The starting design is a nanobody that sits against the helices of its target, a ChrB N-terminal domain-containing protein from Actinomycetes.

Target: MWRELRRAGATLLGQGVWAVPDAPVFADGIARTEELAERGDGEVTVLAASGRNESDAARLEALFTAERSEEWAEFISDCANFDAEIDKEIRIAKFTIAELEEEEHSLERLRRWHRELTARDVFGAPEVTEANQQLKHCIERLAGYTERVFTALHQL

Starting nanobody: QVQLQESGGGLVQPGSSLRLSCAASGFDFDDDIMAWVRQAPGKGPEWVSSIDQSGSRSWYATSVKGRFSISRDNPSKTLYLQMNSLRPEDSAVYYCARNAVSGRGGDYDYRGQGTQVTVSS

The predicted pose of the binder on its target:
Amino acid sequence: MWRELRRAGATLLGQGVWAVPDAPVFADGIARTEELAERGDGEVTVLAASGRNESDAARLEALFTAERSEEWAEFISDCANFDAEIDKEIRIAKFTIAELEEEEHSLERLRRWHRELTARDVFGAPEVTEANQQLKHCIERLAGYTERVFTALHQL
Amino acid sequence: QVQLQESGGGLVQPGSSLRLSCAASGFDFDDDIMAWVRQAPGKGPEWVSSIDQSGSRSWYATSVKGRFSISRDNPSKTLYLQMNSLRPEDSAVYYCARNAVSGRGGDYDYRGQGTQVTVSS
């Protein structure tokens, strides 16, 4: 049960208490958690709630956004790994269709992950600007690598 | 053969410091982004930190930011993790990793046997 809440992006507030913004992107995760409880995998009570004042509301948003910042930092690290892989393939002149397809799959994973993080980042973590820039860079690097692969194949 | 060997773990009290080391061989260490991943009993792997090839940029999980410091020494092919202000929740087996397929602490292509860190009073 708690795995579904964590997967959905819920924030742990205390033992047994989780919070998630009231937005459509989180609805499926809540529904799956309720389904697990109905099948006897525990009990869950879902409440609509808000901070009693601006300070409490801001604290909850900050806790949630701090978790998004960690996810963005990990994403940015993976973008750097993708960029480094392209550098290596170019340096060793590995210009094959098979390698191009592997790099295309890697970039598609990053694009999907970026969409998922963007949808969950409902308050706007500060890392989003760098994450967008790094993804754009990866797209440009793959385009450049693609051109080198086709140039190399034409010269065979 | 890719080989990663972690060391420097131990049993310490809360608030203590430890420095983990990872000796790497069998690949071009200088060309790879390196990471630390930890795994507590009954939990999945958790990404801790990553460092770029030159050591000029590093990334941290929120739970360790400000307390842990990742570094590398490319001449000696060694990755480090300086862990300060250790807490009981930091207790885990720590692995260094190459080629992080998923930065969410998922399966990594290569990792060693790990080094145990236990923080308890």

Residues are numbered sequentially along each chain, without an antibody scheme. In the binder's first loop, CDR1, Asp31 and Asp32 form salt bridges with target Arg91 and Lys88. In CDR2, Ser50 hydrogen-bonds to target Ser77, Arg57 pairs with target Glu130, and Trp59 covers target Ile76, Ser77 and Ala80. CDR3 reaches target Arg109 and Trp113, while the framework rests near target Glu70.

All structures and binding effects here are computed, and would need experiments to confirm them.

## Ile33→Val

Would swapping the starting design for the Ile33→Val mutant improve our hit? Yes, an improvement is predicted. Valine keeps isoleucine's contacts with target Ala80 and Asn81 using one carbon fewer, which may let the binder settle differently. Binder Trp47, Gln53 and Ser102 gain contacts with target Glu70, Ala84 and Asp78, respectively, while binder Trp59 and Thr62 lose some packing. This becomes the working design.

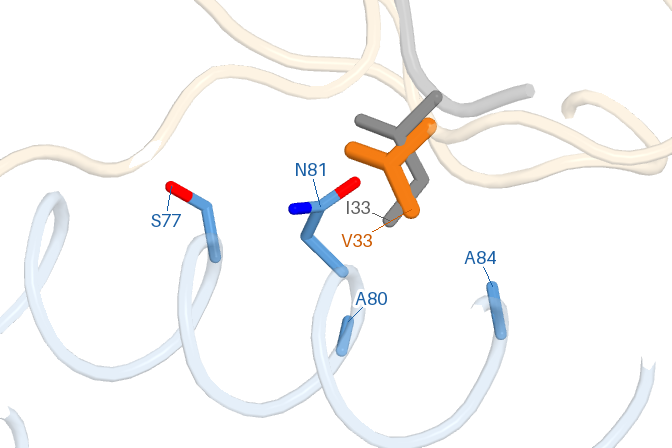
Ile33→Val, with the old side chain gray, the new one orange, and target Ser77, Ala80, Asn81 and Ala84 blue. Throughout, dashed lines are the polar contacts of just the one model drawn; the text counts only contacts that most of the models share.

## Asp32→Tyr

Does the Asp32→Tyr mutant lose affinity? Yes, predicted affinity falls. The aspartate pairs with target Lys88, despite lying near the like-charged target Glu85. Losing that salt bridge may be the cost, but the mutant has no reliable pose to inspect.

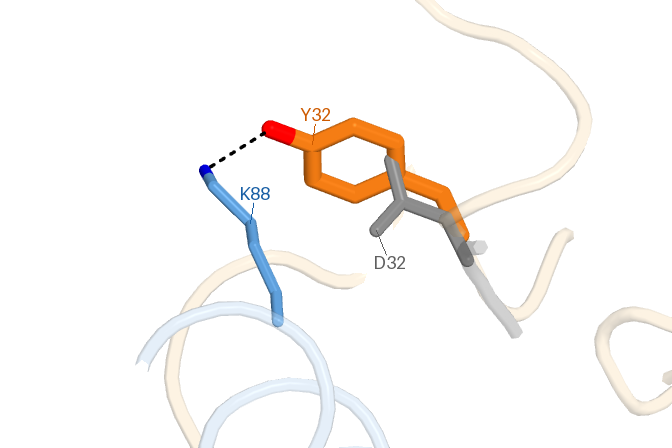
Asp32→Tyr beside target Lys88.

## Asp32→Trp

What's the verdict on Asp32→Trp? Unfavorable: weaker binding is predicted. Tryptophan also removes the charge that pairs with target Lys88, and adds considerable bulk. Where its ring would sit is uncertain.

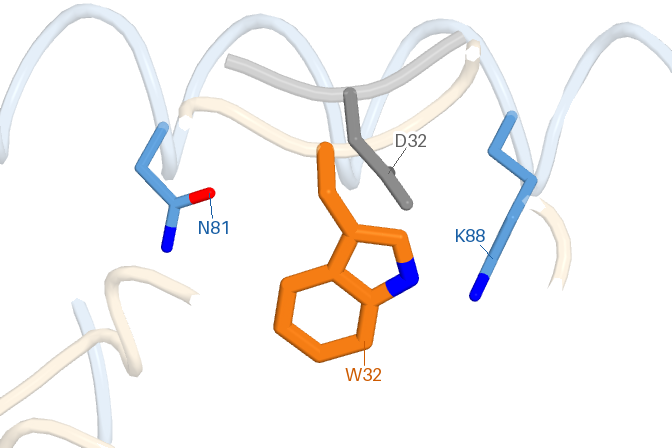
Asp32→Trp with target Asn81 and Lys88.

## Asn99→Gly

Should we prioritize Asn99→Gly when choosing binders to make? No, binding is expected to fall. This CDR3 asparagine only grazes target Asn81, so contacts explain little. Glycine may loosen the loop, though the mutant cannot be placed with confidence.

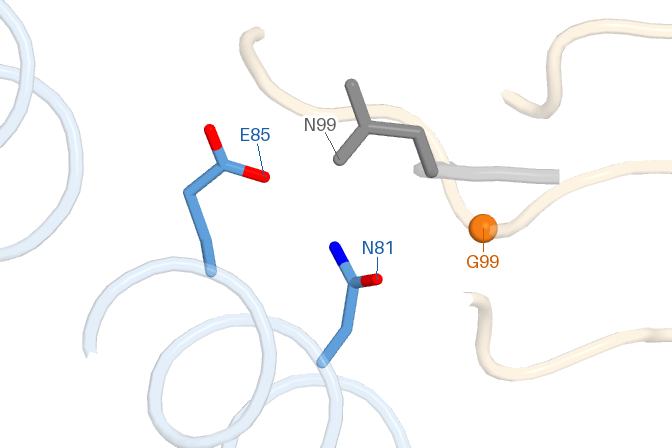
Asn99→Gly with target Asn81 and Glu85.

## Gln53→Thr

Does Gln53→Thr compromise binding? No, it strengthens predicted binding and joins the working design. In CDR2, glutamine rests against target Ala84, which the shorter threonine only brushes. Binder Trp59 regains target Ala80, while binder Asp32 loses its salt bridge to target Lys88. Better seating of the tryptophan may outweigh that loss.

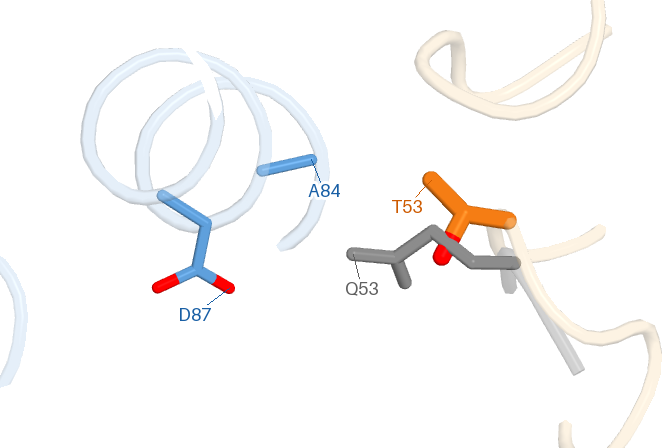
Gln53→Thr with target Ala84 and Asp87.

## Asp32→Tyr and Asp109→Pro

Would adopting Asp32→Tyr with Asp109→Pro improve our hit? Yes, the pair is a predicted improvement, and both are carried forward. Asp32, now unpaired and still near the negative target Glu85, gives way to a neutral tyrosine that hydrogen-bonds to target Lys88. Binder position 109, in CDR3, makes no consistent target contact before or after.

Tyrosine was a setback earlier, when it replaced a salt bridge. Either the changed surroundings or proline's effect on the loop could explain the difference, and this mutant cannot separate them.

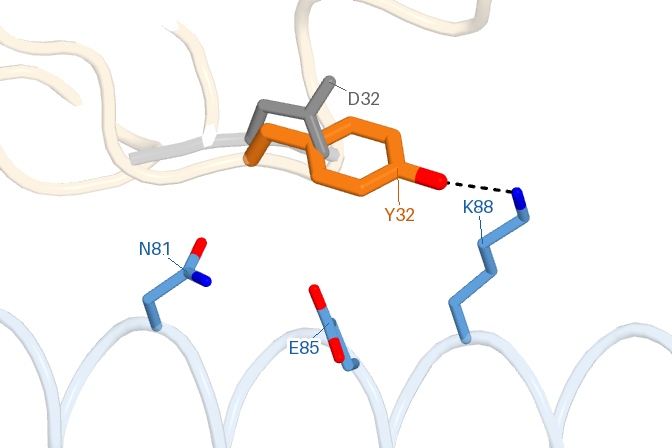
Asp32→Tyr with target Asn81, Glu85 and Lys88.

## Asp31→Trp and Arg57→His

Does combining Asp31→Trp and Arg57→His cost affinity? Yes, the predicted loss is large. The original residues form salt bridges with target Arg91 and Glu130, and no dependable pose emerges without them. Removing both charge pairs at once is a plausible cause.

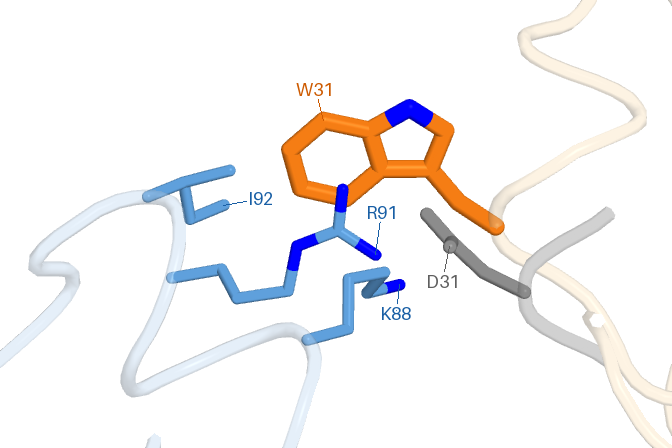
Asp31→Trp with target Lys88, Arg91 and Ile92.

## Trp59→Ser and Val101→Asn

What's the verdict on Trp59→Ser with Val101→Asn? Unfavorable: modelled binding is far weaker. Trp59 spans target Ala73, Ile76, Ser77 and Ala80, while Val101 in CDR3 leans on target Arg109. Small polar replacements probably give up that packing, but the new pose is unresolved and neither mutation can be singled out.

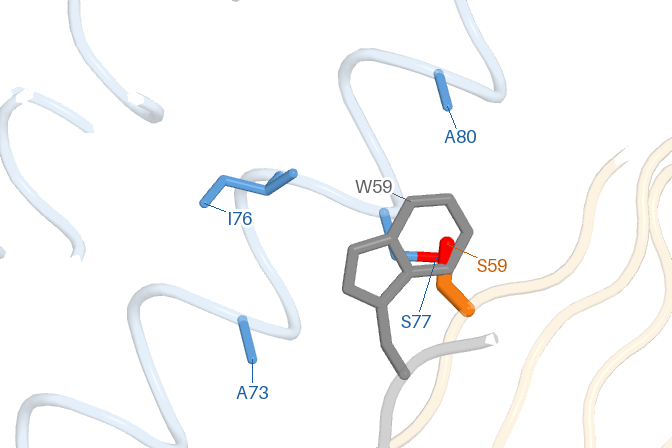
Trp59→Ser with target Ala73, Ile76, Ser77 and Ala80.

## Ser102→Gly

Should Ser102→Gly be a priority? There is no particular reason, as predicted binding is about the same. The CDR3 serine has no lasting contact, and glycine merely skims target Asp78, Ser106, Arg109 and Leu110. Little seems gained or lost, and serine stays.

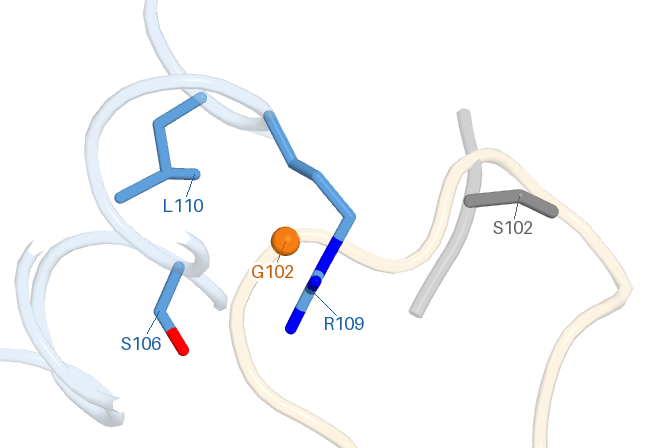
Ser102→Gly with target Ser106, Arg109 and Leu110, the old binder overlaid on the new pose.

## Asp31→Trp

Does Asp31→Trp alone compromise binding? Yes, predicted binding suffers, though less than when Arg57→His accompanied it. Tryptophan lies against target Lys88 and Arg91 but cannot reproduce aspartate's salt bridge to the latter. Hydrogen bonds from binder Val33's backbone to target Asn81 and from binder Ser50 to target Ser77 also disappear. This positive patch seems to prefer charge over bulk at position 31.

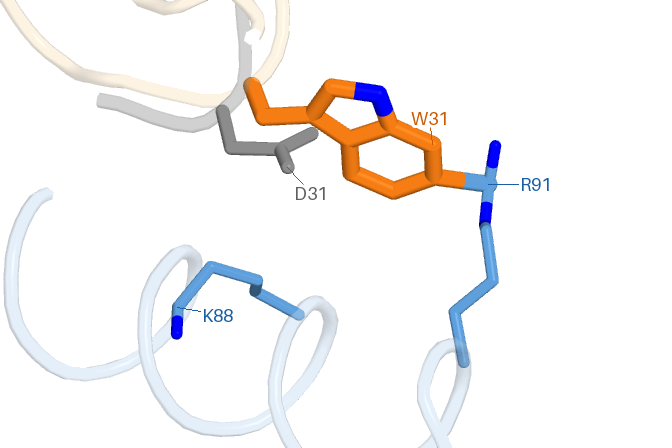
Asp31→Trp with target Lys88 and Arg91.

## Ser102→Thr and Arg104→Phe

Would switching to Ser102→Thr with Arg104→Phe improve our hit? No, the prediction is a lateral move. In CDR3, Arg104 sits near the like-charged target Arg120, whereas phenylalanine rests on target Trp113. Threonine adds a faint touch on target Arg109. These appealing contacts bring no clear benefit, and the working design stands.

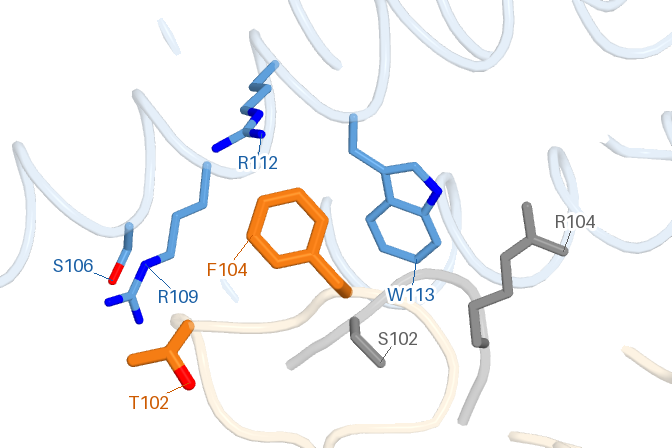
Ser102→Thr and Arg104→Phe with target Arg109 and Trp113, the old binder overlaid on the new pose.

## Val33→Tyr

Does the Val33→Tyr mutant lose affinity? Yes, computed affinity drops sharply. Valine fits against target Ala80 and Asn81, with its backbone bonded to the latter. A tyrosine ring is probably too large here, although there is no trustworthy pose to show a clash.

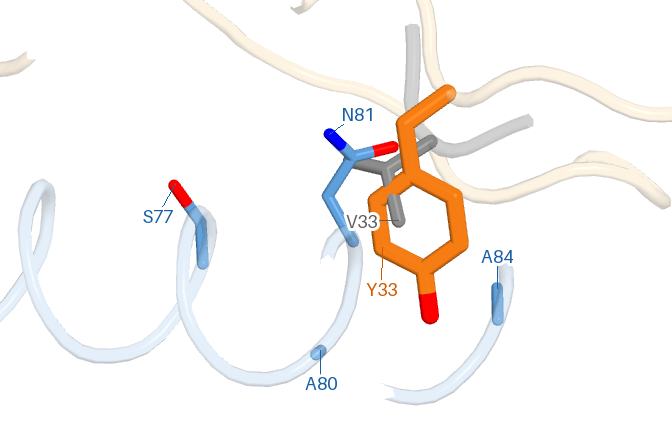
Val33→Tyr with target Ser77, Ala80, Asn81 and Ala84.

## Ser50→Asn and Gly105→Asp

What's the verdict on Ser50→Asn with Gly105→Asp? Unfavorable: much weaker binding is predicted. Asparagine keeps serine's hydrogen bond to target Ser77 and presses against that residue, but binder Val33 loses its backbone bond to target Asn81. In CDR3, Gly105 lightly touches target Glu74, while aspartate finds no stable partner. Crowding at position 50 or charge repulsion at 105 could each contribute.

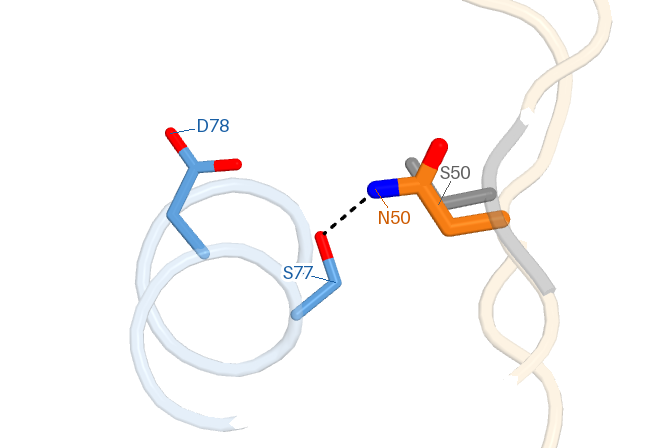
Ser50→Asn with target Ser77 and Asp78.

## Ala100→Ser

Should we prioritize Ala100→Ser? Not especially, since expected binding hardly changes. Either CDR3 residue just reaches target Asp78. Binder Val101 gains contact with target Ser106, perhaps offsetting the loss of hydrogen bonds from binder Val33 and Ser50. The working design keeps alanine.

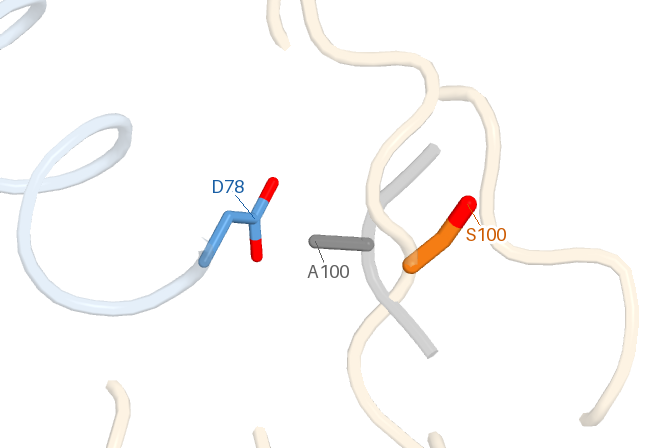
Ala100→Ser beside target Asp78.

## Val33→Leu and Tyr108→Lys

Do Val33→Leu and Tyr108→Lys together compromise binding? Yes, modelled binding weakens. The nanobody adopts a different pose, with position 33 leaving target Ala80 and Asn81 for target Ile97 and Phe150. In CDR3, Tyr108's hydrogen bond to target Glu74 is lost, and lysine makes no steady replacement. Either mutation could have unsettled the earlier fit.

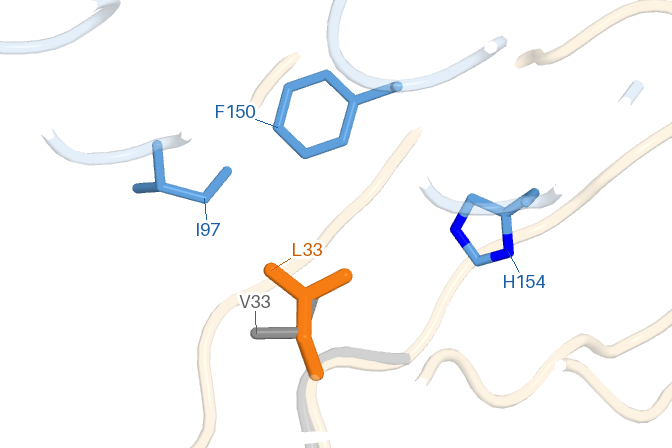
Val33→Leu with target Ile97, Phe150 and His154, the old binder overlaid on the new pose.

## Trp59→Asn

Would trading the working design for the Trp59→Asn mutant improve our hit? No, it is a major predicted setback, with no convincing pose. Asparagine is probably too small and polar to replace the ring covering target Ala73, Ile76, Ser77 and Ala80. This time the loss can be traced to position 59 alone.

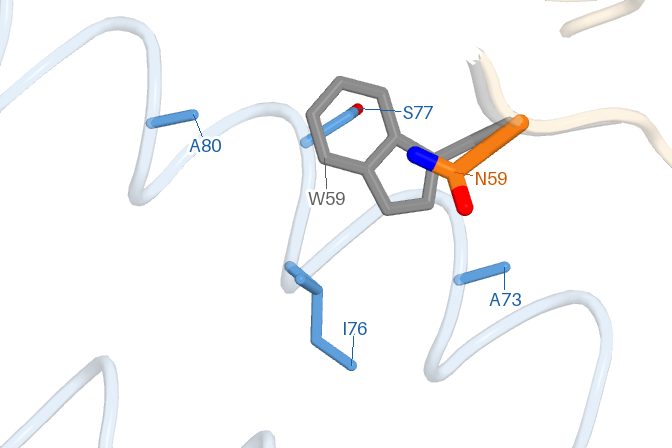
Trp59→Asn with target Ala73, Ile76, Ser77 and Ala80, the mutant overlaid on the earlier design's pose.

## What this target wants

The best design overall carries Asp32→Tyr, Ile33→Val, Gln53→Thr and Asp109→Pro. It is predicted to bind far better than the start, with moderate confidence in its modelled interface.

Final nanobody: QVQLQESGGGLVQPGSSLRLSCAASGFDFDDYVMAWVRQAPGKGPEWVSSIDTSGSRSWYATSVKGRFSISRDNPSKTLYLQMNSLRPEDSAVYYCARNAVSGRGGDYPYRGQGTQVTVSS

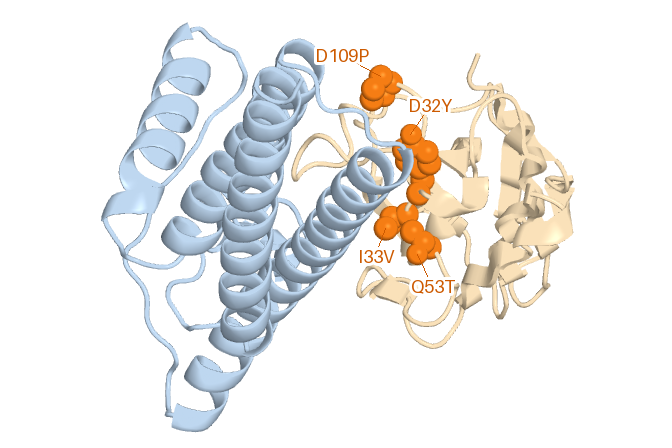
The final complex, with the target pale blue, the binder pale orange and side chains that differ from the start as orange spheres.

The predictions favor a close fit along the target helix that includes Ala73, Ser77 and Asn81. On the binder, that means a broad tryptophan at 59 and a compact valine at 33, with threonine preferred to glutamine at 53. Ser50 and Tyr108 supply hydrogen bonds, though neither was mutated alone.

Around this core, the predictions favor keeping binder Asp31 opposite target Arg91 and, less certainly, binder Arg57 opposite target Glu130. Binder Tyr32 is supported only in the company of Thr53 and Pro109. Binder positions 100, 102 and 104 tolerate the mutations tried without clear gain. The changes to avoid are small polar residues at 59, a bulky ring at 33, glycine at 99, and trading the salt bridge at 31 for aromatic bulk.